# A helical minibinder against bacterial acyl carrier protein

## The starting interface

The starting design is an 81-residue minibinder that rests its second and third helices against a bacterial acyl carrier protein. All structures and binding effects described here are computed, and none is measured.

Target sequence: MMEGQEMREKLLETAKQILKVNSIDLYKNRHDISEWDSLAHIQLVASIEEEFNLSIPFEEVANINCLADFLKYLEE

Starting design: SEKREEMKREIERLKELEPYLTPEQKRRLEFLEEIFEEFPRIIELAKERGVSLTMVRKMENRLFEELKSLLKEALENKANQ

A model of the two together, with the target as the first chain:
Amino acid sequence: MMEGQEMREKLLETAKQILKVNSIDLYKNRHDISEWDSLAHIQLVASIEEEFNLSIPFEEVANINCLADFLKYLEE
Amino acid sequence: SEKREEMKREIERLKELEPYLTPEQKRRLEFLEEIFEEFPRIIELAKERGVSLTMVRKMENRLFEELKSLLKEALENKANQ
Repeated sequence: MMEGQEMREKLLETAKQILKVNSIDLYKNRHDISEWDSLAHIQLVASIEEEFNLSIPFEEVANINCLADFLKYLEE
Repeated sequence: SEKREEMKREIERLKELEPYLTPEQKRRLEFLEEIFEEFPRIIELAKERGVSLTMVRKMENRLFEELKSLLKEALENKANQ
């Protein structure tokens, strides 16, 4: 089981790698992040599901609008 | 492609069944259609950036399965009225 701070750090590192950015705000809306295009969106979902060994219901993927939105799936 | 054409038909059928969809199912359809429309561009971007086509194809298959699942739900809703 991973601690909340460690989860946030791992999530941010994954997002920086996929989006090819040096820093990113957990709460910034994806529509304000030009690197977060359609491909990046599915890459983030797939990578986070694999990295954290979880499955995000596909109907909820559309509700991911910032990195912080992933956190509710990670606490388990 | 053959799979893309089938997904298009599934989306068209789902739009005809809109009266039988819950608000949540309507949001699912909107999202799935958006991804469907973007998918040719997603494939092009993956090629340009060297992103694994294996992952991209898995997500395409997931889109296909979700459309089939939603269609089955809509048909069941209609049959229960």

At one end of the interface, binder I42, L45, A46 and V51 surround target L39, while binder R49 forms a salt bridge with target D37. In the middle, binder M55 and M59 cover target I42. At the other end, binder F31, L32, M59, R62 and E66 gather around target F58. Binder R62 also pairs with target E49 and hydrogen-bonds to the backbone of target I56, and binder E66 lies near the like-charged target E59.

Each trial makes a mutation in the template, the best binder design so far, and is compared with that template.

## Helix 2 at target D37, S38 and L39

In trial 1, E38Y renders the binder less sticky toward the target in the prediction. The glutamate on helix 2 only grazes target S38, whereas the tyrosine lies against it. The added contact brings no benefit, possibly because a bulky aromatic ring suits this small polar neighbour less well than a carboxylate does.

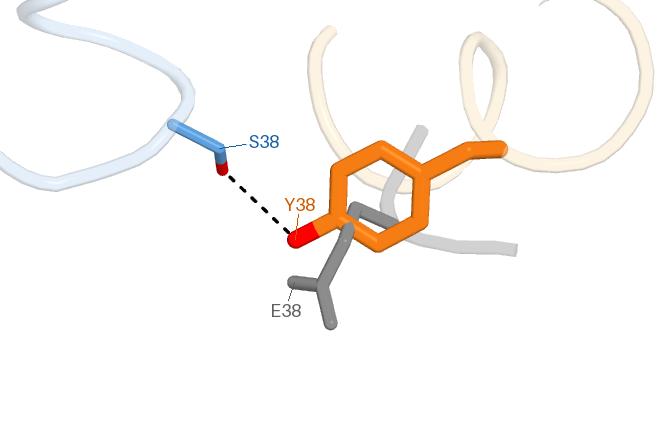
E38Y beside target S38, with the old side chain in gray, the new one in orange and the target in blue. Each close-up shows one of several predicted models, with close polar atoms joined by dashes; a bond that most other predictions lack is treated as absent in the text.

Were the binder to take on A46K, as in trial 2, the predicted result would be a large loss of binding. The alanine on helix 2 sits against target L39, and the lysine variant cannot be placed reliably on the target. A long, charged side chain probably does not fit where a methyl group meets a leucine.

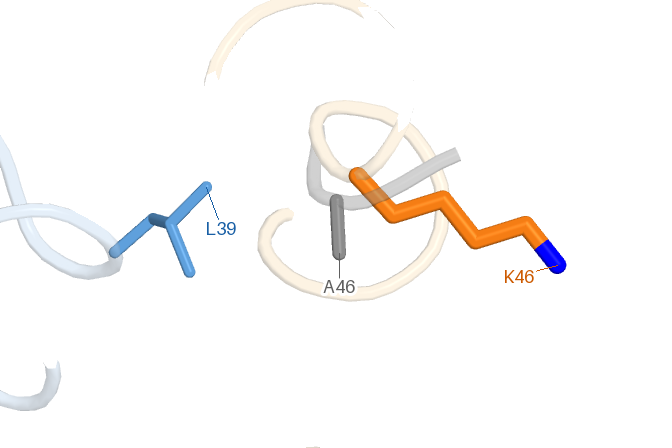
A46K near target L39, with the variant laid onto the earlier design's pose.

The computed effect of R49S, in trial 3, is to weaken binding. Serine gives up the salt bridge to target D37 and finds no lasting partner. Nearby contacts also shift: binder E34 and I35 reach target S38 and binder I35 meets target I42, while binder I42 leaves target S38 and binder A46 leaves target L39. This suggests that the charge pair helps hold helix 2 in position.

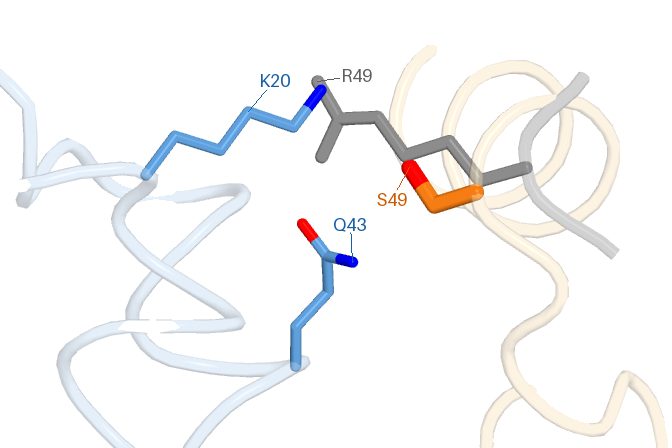
R49S with target K20 and Q43, the old binder laid onto the new pose.

The R49L variant of trial 4 is dropped, as it is predicted to bind far worse. Leucine cannot replace the arginine's salt bridge to target D37, and no dependable binding arrangement emerges. Since neither a small polar residue nor a hydrophobic one substitutes for arginine, its charge and reach appear to matter.

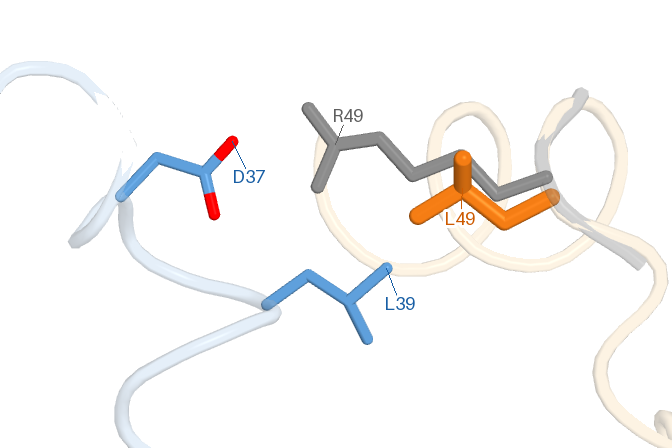
R49L near target D37 and L39, with the variant laid onto the earlier design's pose.

Judged against the template, E38D in trial 5 confers essentially no change in predicted binding. Aspartate keeps the negative charge and turns a glancing contact with target S38 into a hydrogen bond. That bond may do little more than replace bonds to water. The starting design remains the template.

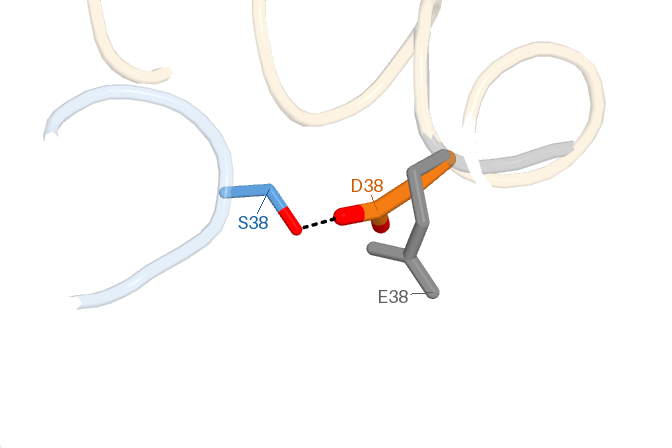
E38D beside target S38.

## Helix 2 at target F58 and E59, and the periphery of helix 3

In trial 6, I35L makes the modelled binder stickier toward the target. The isoleucine on helix 2 has no consistent target contact, but leucine reaches target F58, and binder L63 joins it on the same ring. The two side chains are equal in size, so the gain likely comes from shape: leucine branches farther from the backbone and may enclose the phenylalanine better. I35L enters the template.

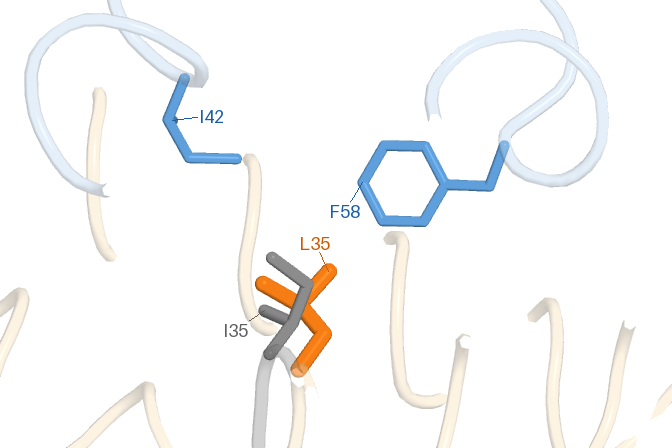
I35L with target I42 and F58.

Adopting N61R, in trial 7, would leave expected binding about where it is. Neither asparagine nor arginine at this helix 3 position holds a contact with the target, so the added positive charge apparently finds no acidic partner. The mutation is not carried forward.

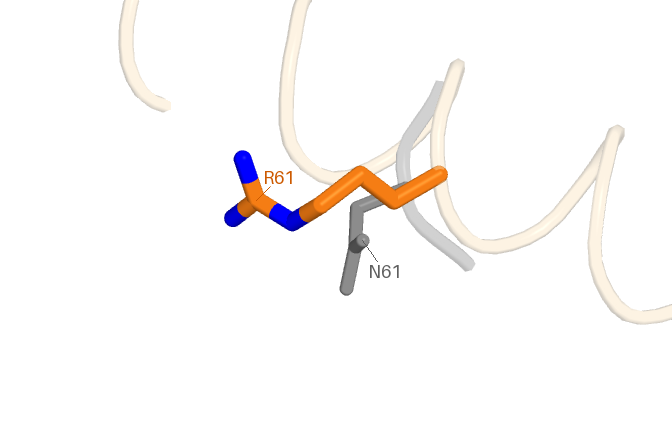
N61R, with no target residue close enough to be drawn.

What R28A does to predicted binding in trial 8 is leave it much as it is. The arginine on helix 2 lies along target E59, which alanine scarcely reaches, and binder E66 gains a hydrogen bond to the backbone of target F58. Either the arginine contributes little or the new bond offsets its loss. The template keeps R28.

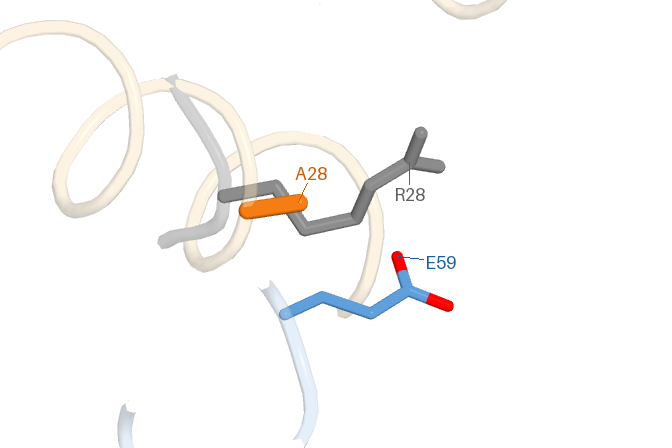
R28A beside target E59.

The F31N variant of trial 9 is kept, as it is computed to bind better. Phenylalanine on helix 2 contacts target F58, V61 and A62. Asparagine instead hydrogen-bonds to the backbone of target E59 and rests against target E59 and A62. Binder L32, L35 and F39 gain contacts with target E59, V61 and I42, respectively, while binder E66 leaves target F58. The smaller amide plausibly satisfies a backbone group while letting its hydrophobic neighbours settle closer. The template now carries F31N+I35L.

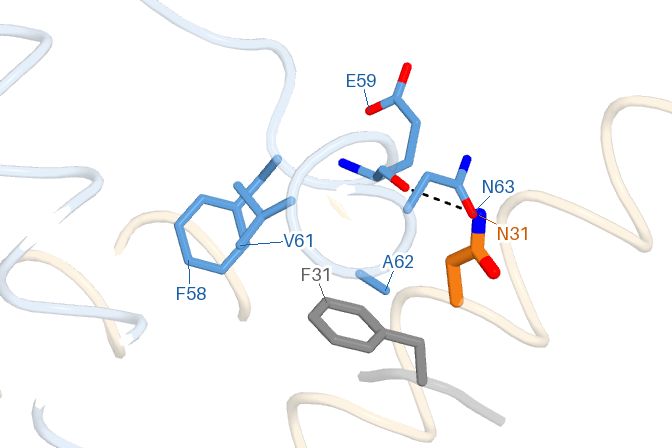
F31N with target F58, E59, V61, A62 and N63.

In trial 10, R57K leaves the binder neither appreciably more nor less sticky in the model. The swap conserves the positive charge at a helix 3 position where neither side chain engages the target in a sustained way, which fits the neutral result. The template is unchanged.

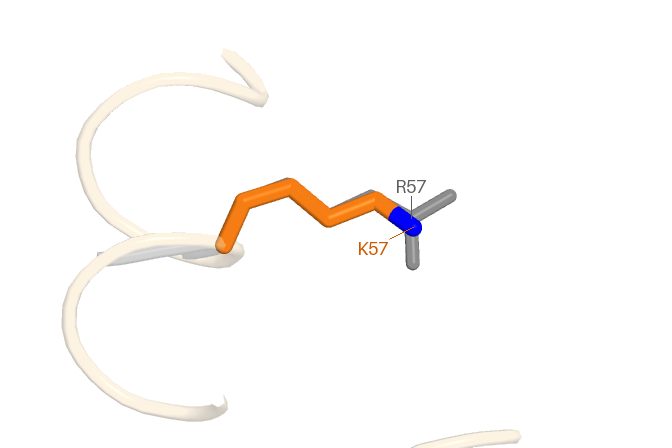
R57K, with no target residue near enough to be shown.

Were the present template to take on R28A, as in trial 11, predicted binding would again stay about the same. This time alanine retains the contact with target E59. Binder N31 adds a hydrogen bond to target N63, and binder E66 touches target F58 and bonds to its backbone. These additions yield no net gain and the mutation is not retained, although the arginine looks dispensable in both backgrounds.

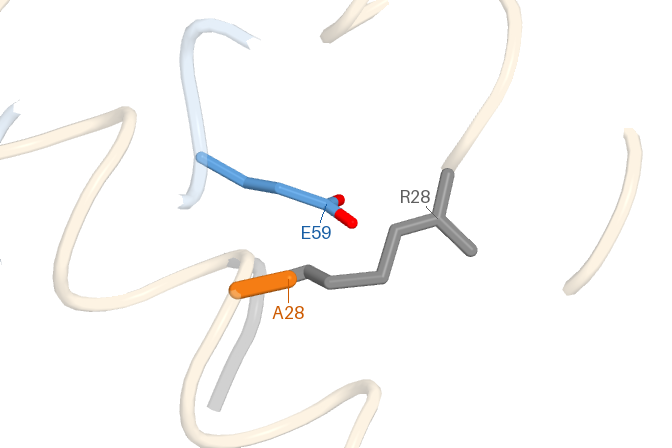
R28A next to target E59.

## The hydrophobic face from target L39 to F58

The modelled effect of M59F, in trial 12, is to weaken binding. Methionine on helix 3 spans target I42, V45, A46 and F58, and phenylalanine meets the same residues. Binder V56 gains a contact with target I42, but binder F39 loses its contact with target F58. The rigid ring may disturb a cluster to which the flexible methionine can adapt.

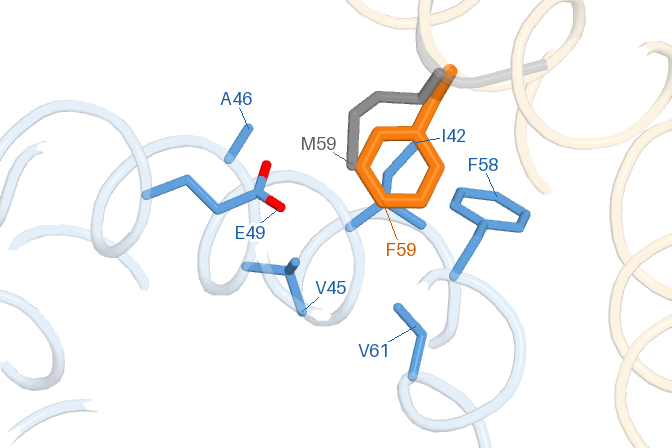
M59F among target I42, V45, A46, E49, F58 and V61.

The M55A variant of trial 13 is set aside, with poorer binding predicted. Methionine on helix 3 covers target Q43 and A46, whereas alanine maintains no contact, and binder M59 also loses touch with target V45. The longer side chain seems both to cover the target helix and to support its neighbour one turn away.

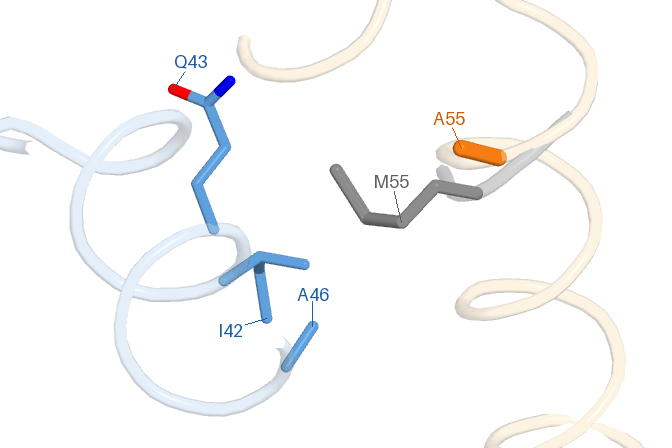
M55A with target I42, Q43 and A46.

Relative to the template, L63F in trial 14 confers greatly diminished predicted binding. Both side chains reach target F58 from helix 3. Binder E66 gains a contact with that ring, and binder M59 loses target A46. Crowding by the larger residue is possible, but these modest changes do not explain the size of the loss.

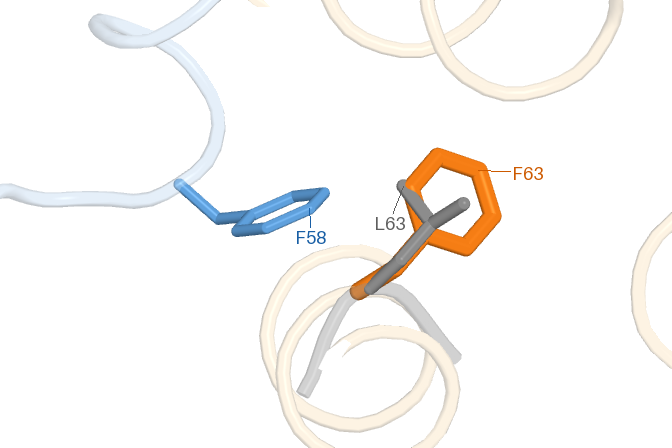
L63F beside target F58.

In trial 15, A46W renders the binder far less sticky in the computation. Tryptophan still meets target L39, as alanine does, but binder F39, farther along helix 2, loses both target I42 and F58. The large ring may wedge the helix away from the target. Together with A46K, this points to a position with room for only a small side chain. The template remains F31N+I35L.

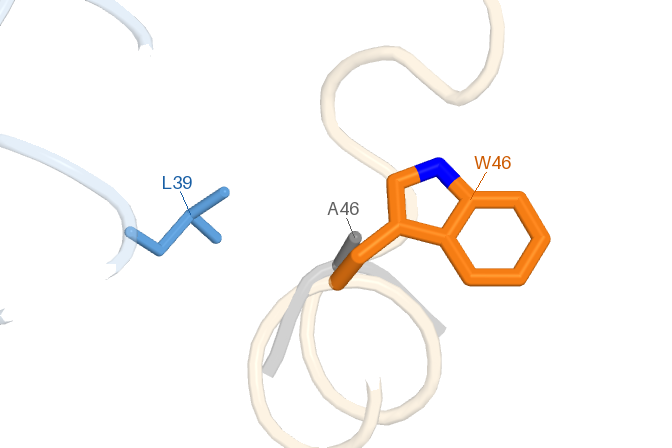
A46W beside target L39.

## The target segment from F58 to A62

Taking on E66A, in trial 16, would bring an improvement in predicted binding. The glutamate on helix 3 holds a negative charge near target E59, whereas alanine is neutral and only brushes target F58 and E59. Binder M55 gains target I42, and binder N31 no longer rests against target E59, though it keeps the backbone hydrogen bond. Relief of charge repulsion is the likeliest explanation, since alanine itself adds so little contact. E66A joins the template.

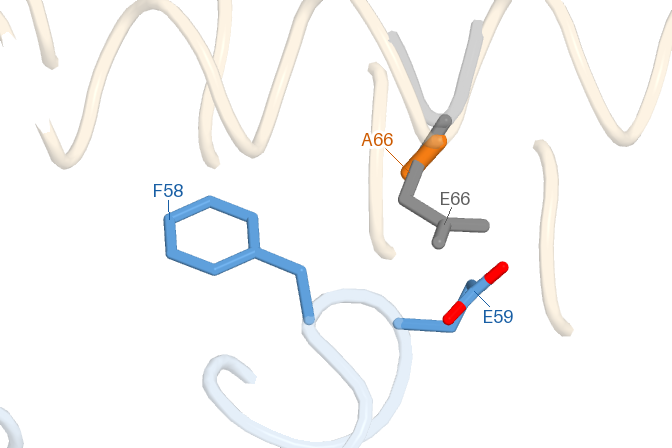
E66A with target F58 and E59.

Judged against that template, L35H in trial 17 confers weaker computed binding. Histidine preserves the leucine's contacts with target F58, V61 and A62 and adds a hydrogen bond to the backbone of target A62. However, binder M59 loses target A46 and binder R62 loses target F58. The new bond probably does not repay the cost of placing a polar ring in a hydrophobic patch and loosening the contacts of helix 3. Leucine is retained.

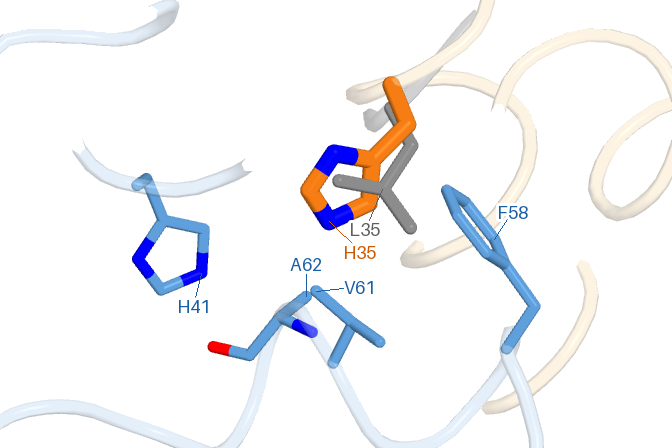
L35H with target H41, F58, V61 and A62.

## The whole interface

The best design overall is F31N+I35L+E66A. It is predicted to bind far better than the starting design, and its interface is modelled with confidence.

Final design: SEKREEMKREIERLKELEPYLTPEQKRRLENLEELFEEFPRIIELAKERGVSLTMVRKMENRLFEALKSLLKEALENKANQ

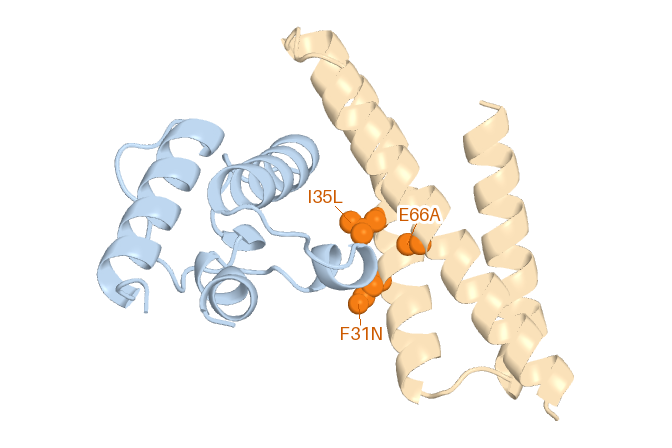
The final complex, with the target in pale blue, the binder in pale orange and the side chains changed by F31N+I35L+E66A as orange spheres.

The predictions favor a closely fitted hydrophobic surface over target L39, I42 and F58. Binder I42, L45, A46 and V51 enclose target L39, with a small side chain preferred at binder position 46. Long, flexible methionines at binder positions 55 and 59 cover the helix around target I42, assisted by binder F39 and V56. Leucines at binder positions 32, 35 and 63 surround target F58.

Around this core, the favored design matches the target's polar groups. Binder R49 pairs with target D37 and tolerates neither replacement tried, and the small amide of binder N31 bonds to the backbone of target E59. Binder R62 and R27 pair with target E49 and E60, respectively, although no trial tests them. Near target E59, neutral alanine is preferred to glutamate at binder position 66. Either acidic residue serves at binder position 38, and positions 28, 57 and 61 are indifferent to the changes tried.

The predictions disfavor bulk at binder position 46, aromatic rings at 38, 59 and 63, histidine at 35 and truncation at 55. An extra contact or hydrogen bond is not in itself a gain: predicted binding is best when a side chain suits its own site and lets the neighbouring hydrophobic residues stay seated on the target.